An arginine on a loop just ahead of the active-site cysteines marks the binding site on the target, a thioredoxin (thiol reductase) from Aerococcus. The binder was a helical minibinder of 90 residues. Every structure and outcome described here was predicted by computer, and none was measured in the laboratory.

Target sequence: MAYSESEFNEAVEKLNWVNAKDLLSNLDSKEESLVFVGRPTCPYCRKFLPKLIEIIESDDLEIAYLDSTATAESVAIQEFREQAQVATVPALVRIGGEKRLENLGVDSSDSIESIREKIAQ

Starting binder sequence: NIRIEIKSIDEQILANIIEAVKDASPDEFGEAISYYQTLQKKKRQFVELVKESKSGKDREEVMEKFKILRAQLKLLNYDVLTIIDARKNQ

In silico complex, binder last:
């Protein structure tokens, strides 16, 4: 079931919000982290997020949120998306570790299990 | 030249908006129209920046504004591409 914009906003309020500048500063971290890139006005993001929330809750994961519409950080967001190859949202990106920056290639129509497999890689 | 880049991105966004409205659902069509309206606002901002660059205003400050506009247009293009790309995979 896809979220409304209101439901999307309520769900992301529970996540750790990050900015693109900090993400770009953490590429050399030995610890991996995950960030969801999206916006409430994107119907595909609203289809994807309920599935991600279920995974977060059931697997006790820590996943951050980057608001793709944060206008105050437009240059950093554009740089991040270019480097991470995030042409479209929703996207799930791994930061740090051996690969430093990896777009997991999720799609709004992915099953929960498919999303889990992409996270596990 | 950053002004040439901005004009090129503008043309690309318009072409992608035209593609996005083909067979669009009501939500997709509304979203695409909103992006077109945003594109028109950015075109007006570009015209004002060109005027500022000719007025002898601080060149570094004006260049920074061009860079911000370029980034905002690239992000707008990503938003339009999301409509097109997601529909192709649905």

That arginine, target R39, met binder E31 and Y35 from helix 2 and D79 from helix 3, while binder E28 hydrogen-bonded to target Y44. Helix 3 stretched from the target helix bearing S74 and Q78 to the loop bearing T88 and V89. Each mutant was made from, and compared with, the best design so far, called the template.

The first mutant, D79Y, came out far behind in the prediction. The aspartate on helix 3 had rested against target R39 in a salt bridge, and with tyrosine the binder could not be placed reliably. A bulky, neutral ring was probably a poor replacement for a compact negative charge.

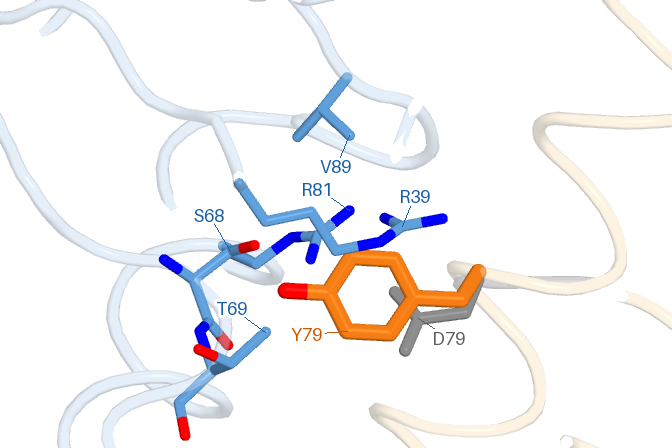
D79Y laid onto the template's pose, with the old side chain in gray, the new one in orange and target residues, including R39 and R81, in blue. Dashes in these pictures mark polar contacts in a single prediction; the description keeps to bonds found in a majority of the models.

E31S with Q72F was computed to be strongly unfavorable. Binder E31 had formed a salt bridge with target R39, whereas Q72 on helix 3 had only grazed target T71 and S74. No dependable binding mode emerged. Losing the charge pair was a plausible cause, though the phenylalanine may have contributed.

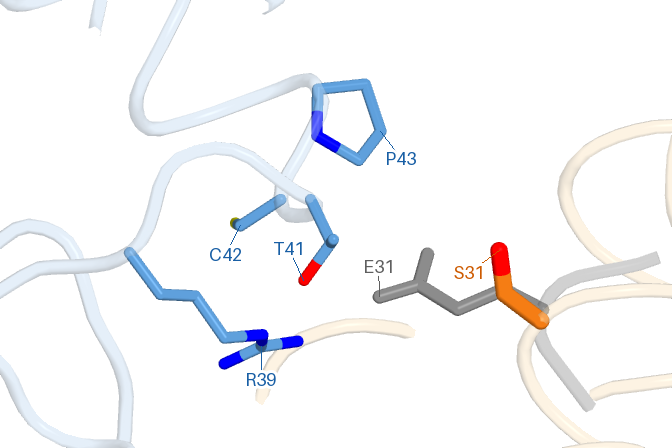
E31S laid onto the template's pose, near target R39 and P43.

Y78D and T82Y, both on helix 3, together fell far behind in the prediction. Binder Y78 had lain against target R81 and A87. Binder T82 had nestled among target Y44, T88 and V89, hydrogen-bonding to the V89 backbone. The mutant's placement was uncertain, perhaps because it both removed a broad packing surface and forced a ring into a small space.

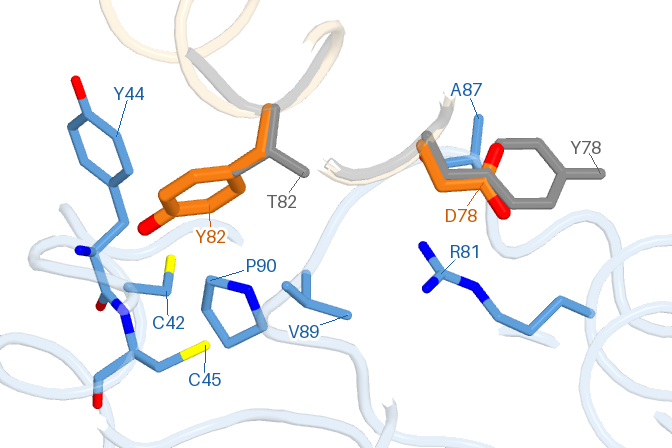
T82Y and Y78D laid onto the template's pose, with target Y44, R81, A87 and V89.

For I68M with L75P, the computed effect was very unfavorable. Binder I68 had merely brushed target V75, but L75 had fitted against S74, I77 and Q78 of the target helix. The mutant found no clear position. Proline lacks the backbone hydrogen that a helix needs, so it may have distorted helix 3 as well as removing the leucine's packing.

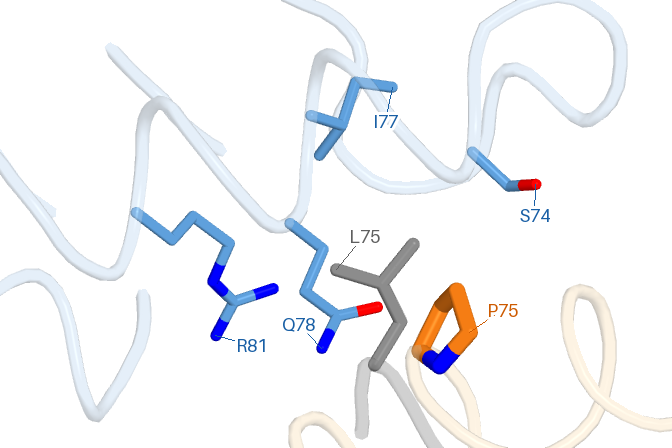
L75P opposite target S74, I77 and Q78.

E31F, made alone, came out behind in the prediction. Phenylalanine could not reproduce the glutamate's salt bridge to target R39, and the complex was poorly defined. As with the earlier serine, the result suggested that this position needed its charge.

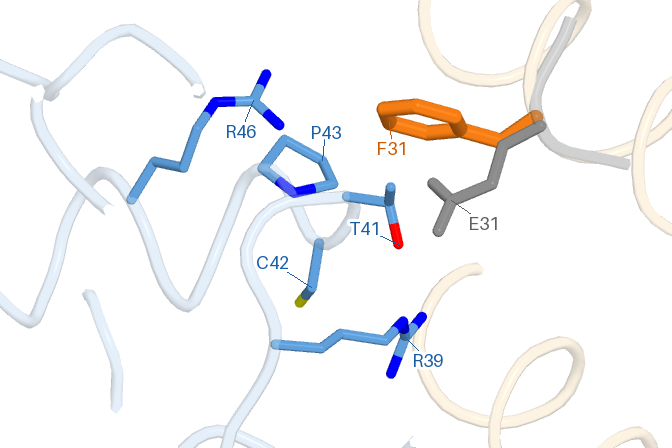
E31F beside target R39, C42 and P43.

The pair E28D and D79E was computed to be unfavorable. Both substitutions preserved charge, but one shortened the binder's hydrogen-bond partner for target Y44 and the other lengthened a partner for target R39. Reach may therefore have mattered along with charge, although the modelled complex was too uncertain to show which contact suffered.

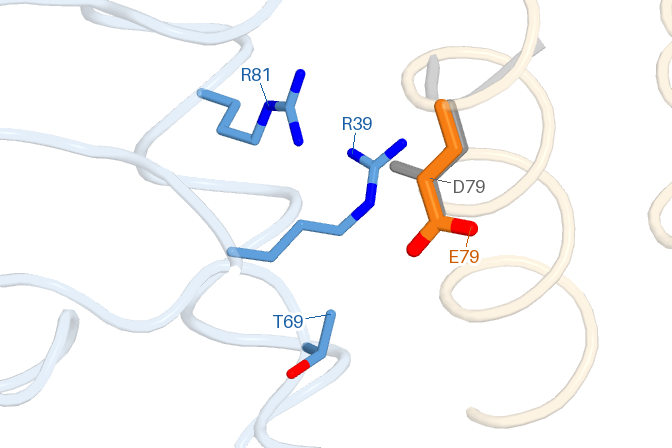
D79E with target R39, T69 and R81.

K67V with A86N came out far ahead in the prediction. Binder position 67 skimmed target V75 with either side chain. Near the end of helix 3, N86 kept the alanine's contact with target Y44 and added a hydrogen bond to the backbone of target V89, while binder D79 lost its packing against R39 but kept the salt bridge. An amide suits exposed loop backbone, so the new bond was the likelier explanation, though neither substitution was tried alone. Both entered the template.

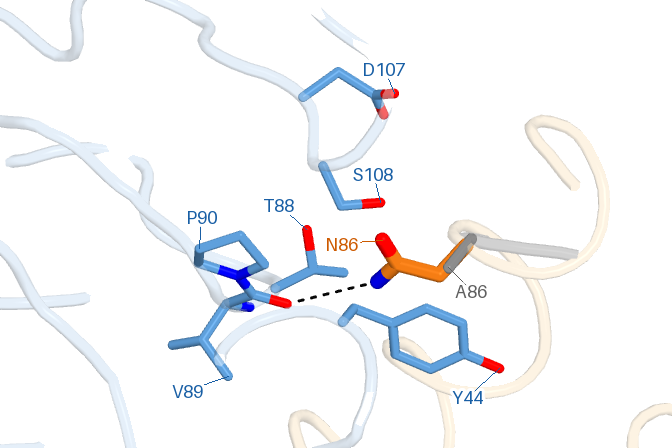
A86N among target Y44, T88, V89 and P90.

Combining Y78I with N89R left the mutant far behind this new template in the prediction. Binder Y78 had covered target R81 and A87, and binder N89 had touched and hydrogen-bonded to target D107. Although arginine might seem a natural partner for that aspartate, no trustworthy arrangement resulted. Loss of the aromatic ring, the longer side chain at 89, or both could have been responsible.

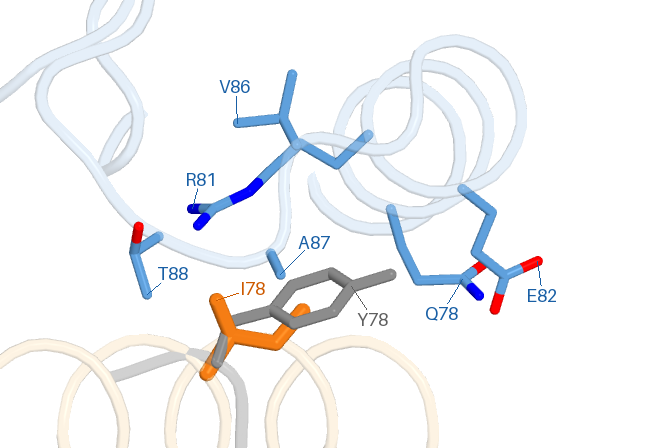
Y78I facing target R81, V86 and A87.

D27E, on helix 2, was computed to be favorable. The aspartate had made no consistent contact with the target, whereas glutamate lay against target P43 and formed a salt bridge with R46. Binder E31 also came into contact with P43. One extra methylene apparently brought the charge within reach of a partner, and E27 was carried forward.

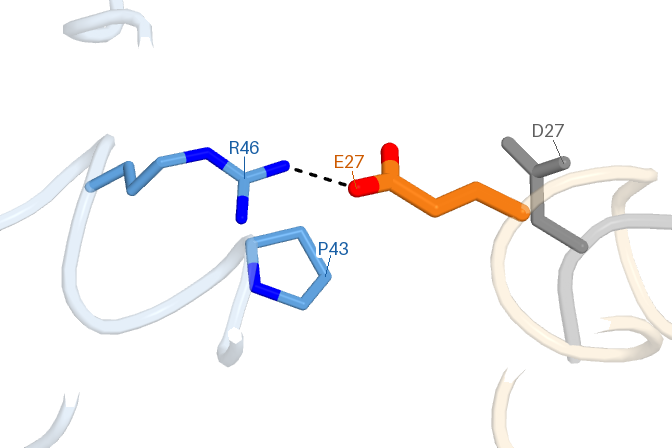
D27E next to target P43 and R46.

With E31W and D85T, the prediction turned sharply unfavorable. Tryptophan still touched target P43 but gave up the salt bridge to R39, and threonine at 85 touched target T88 as aspartate had. Packing was also lost between binder E27 and target P43, and between binder T82 and target V89. This again fitted a preference for an acid at 31, although D85T removed a charge too.

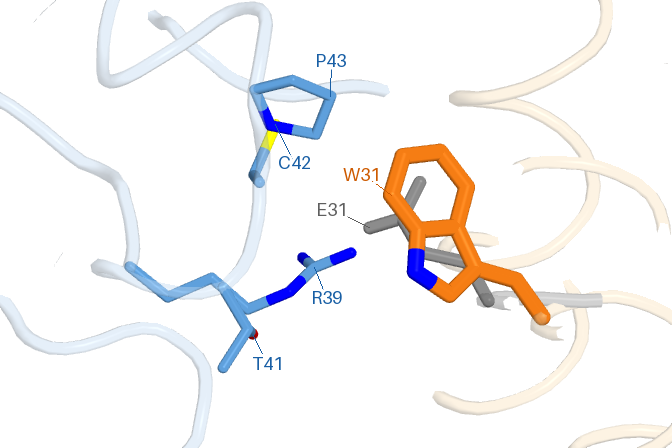
E31W alongside target R39, T41 and P43.

The mutant carrying N86Y and N89Y finished far behind in the prediction. Binder Y86 leaned on target Y44 and S108 but lacked the hydrogen bond to the V89 backbone, and binder Y89 lost hold of target D107. Larger rings seemingly could not make up for well-placed polar contacts at this end of helix 3.

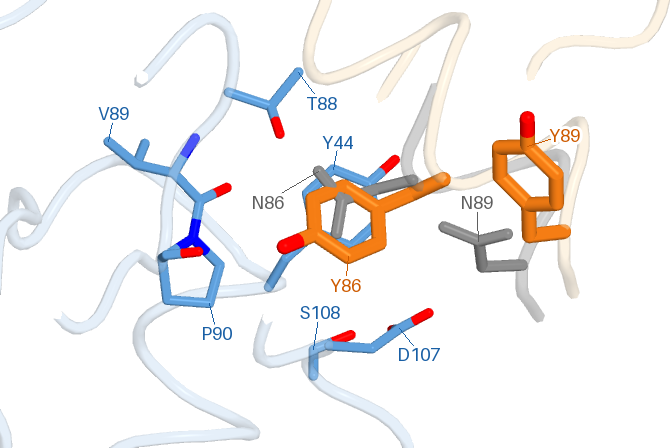
N86Y and N89Y with target Y44, V89, D107 and S108.

N89T came out about level with the template in the prediction. Like asparagine, threonine sat against target D107 and hydrogen-bonded to it, suggesting that either small polar side chain could serve. The template kept N89.

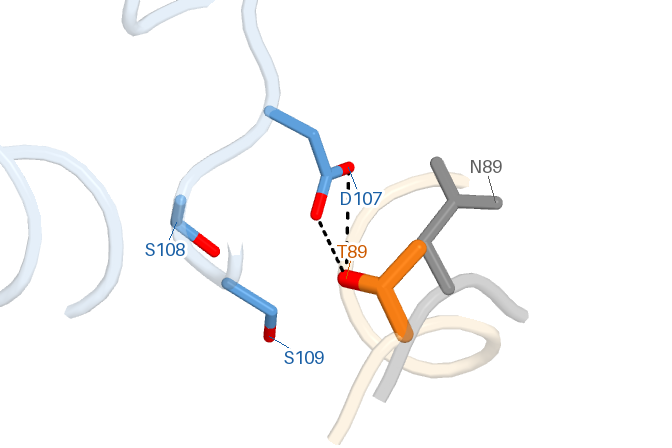
N89T near target D107, S108 and S109.

E27F together with Q72Y was computed to be highly unfavorable. Phenylalanine contacted target P43 and R46, but the salt bridge to R46 was gone. Binder Y72 now reached target A70, binder K74 gained a salt bridge with target E82, and binder A71 lost contact with target Q78. The missing charge at 27 may have outweighed the gains, but the changes along helix 3 could also have been costly.

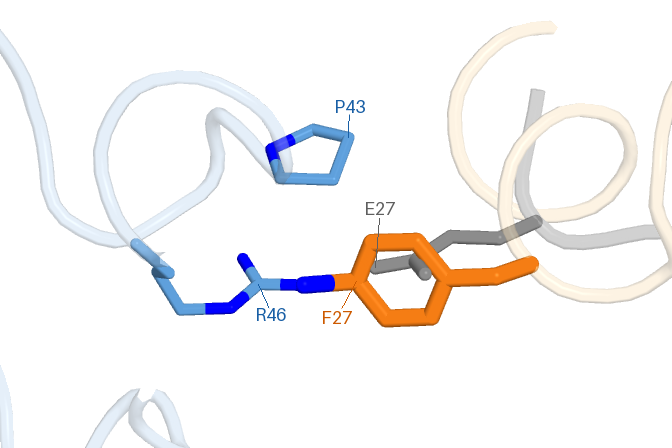
E27F beside target P43 and R46.

Y35W with K74Y made little difference to the prediction. Tryptophan dropped the tyrosine's hydrogen bond to target R39, while Y74 rested on target Q78 as lysine had. Binder I83 and Q90 gained contact with target Y44 as binder T82 lost it. Binder E27 and E31 left target P43, and E27 came near the like charge of target E5. Gains and losses may have cancelled, and neither substitution was kept.

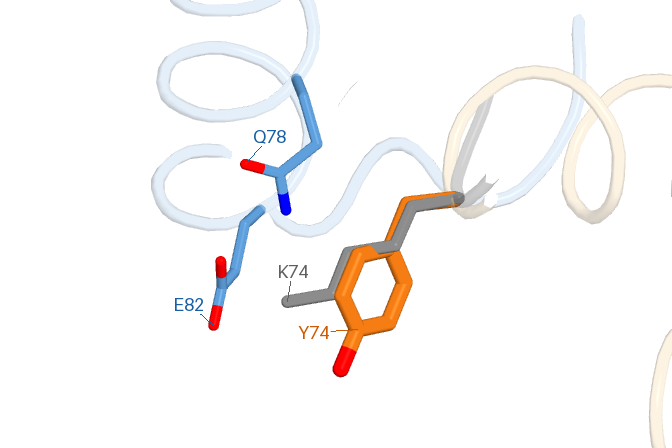
K74Y with target Q78 and E82.

Y78D, this time paired with T82S, trailed far behind in the prediction. The aspartate scarcely reached target R81, V86 and A87. Serine kept the hydrogen bond to the target V89 backbone and the contact with T88, but lost the packing against Y44 and V89. Elsewhere, binder D79 gained a salt bridge to target R81, and binder E31 slipped off target P43. Both substitutions removed nonpolar surface, which the polar contacts probably could not replace.

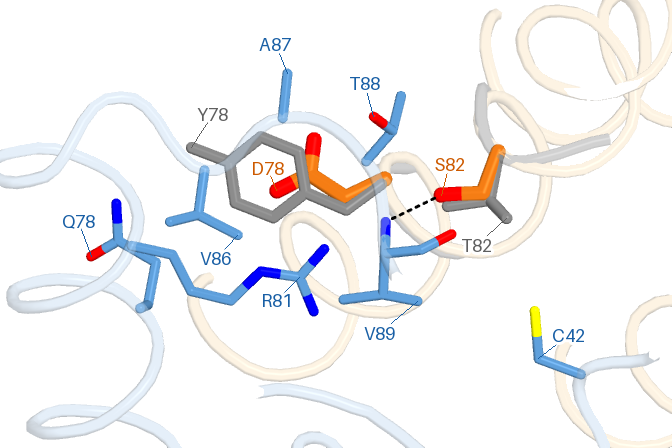
T82S and Y78D among target R81, A87, T88 and V89.

S25N with D85E came out ahead in the prediction. Position 25, in a binder loop, had no lasting contact with the target before or after. Glutamate at 85 lay against target T88 just as aspartate had, and binder E31 lost its contact with target P43. These contacts did not explain the gain. Both substitutions were kept.

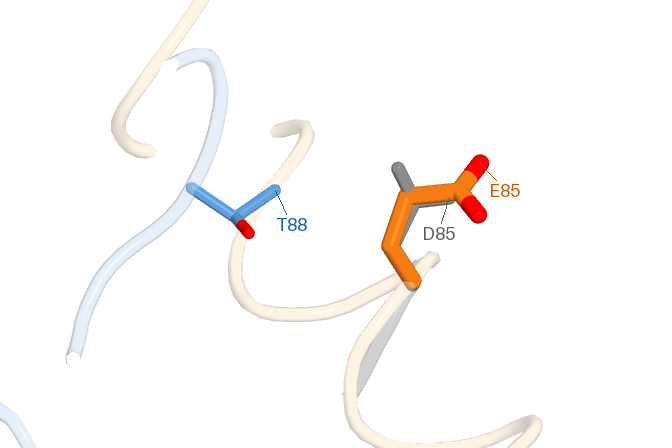
D85E next to target T88.

That mutant was the best design overall. It carried S25N, D27E, K67V, D85E and A86N, and came out far ahead of the starting binder in the prediction.

Final binder sequence: NIRIEIKSIDEQILANIIEAVKDANPEEFGEAISYYQTLQKKKRQFVELVKESKSGKDREEVMEKFVILRAQLKLLNYDVLTIIENRKNQ

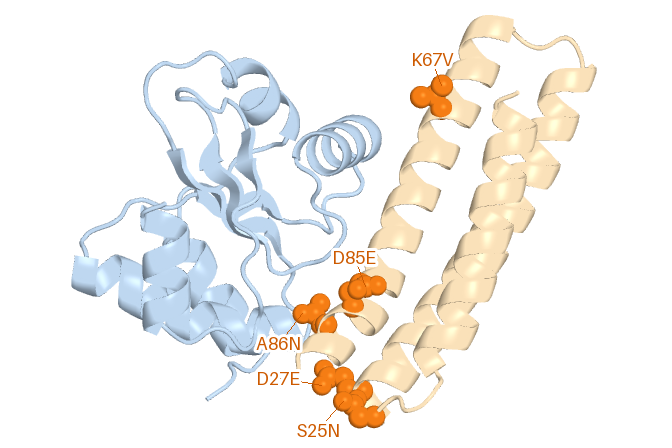
The whole final complex, with the target in pale blue, the binder in pale orange and side chains that differ from the start as orange spheres.

Against this target, the predictions favored a closely packed helix 3 supported by acids of suitable length. Binder A71, K74 and L75 lined the target helix, Y78 covered target R81 and A87, and T82 fitted among target Y44, T88 and V89. Every mutant that replaced L75, Y78 or T82 fell far behind, though each carried a second substitution. Toward the helix end, the preference was for small hydrogen-bonding side chains: asparagine at 86 for the target V89 backbone, and asparagine or threonine at 89 for target D107.

For the target's arginines, the predictions favored binder glutamate at 27 facing R46 and aspartate at 79 facing R39. They also favored keeping binder E31, although it was not among the final model's steady contacts, while positions 35 and 74 tolerated a joint change. The choices to avoid were trading those acids for neutral or aromatic residues, putting proline within helix 3, removing the ring at 78, and placing bulky rings at 82, 86 or 89, where compact polar side chains met the target's loops.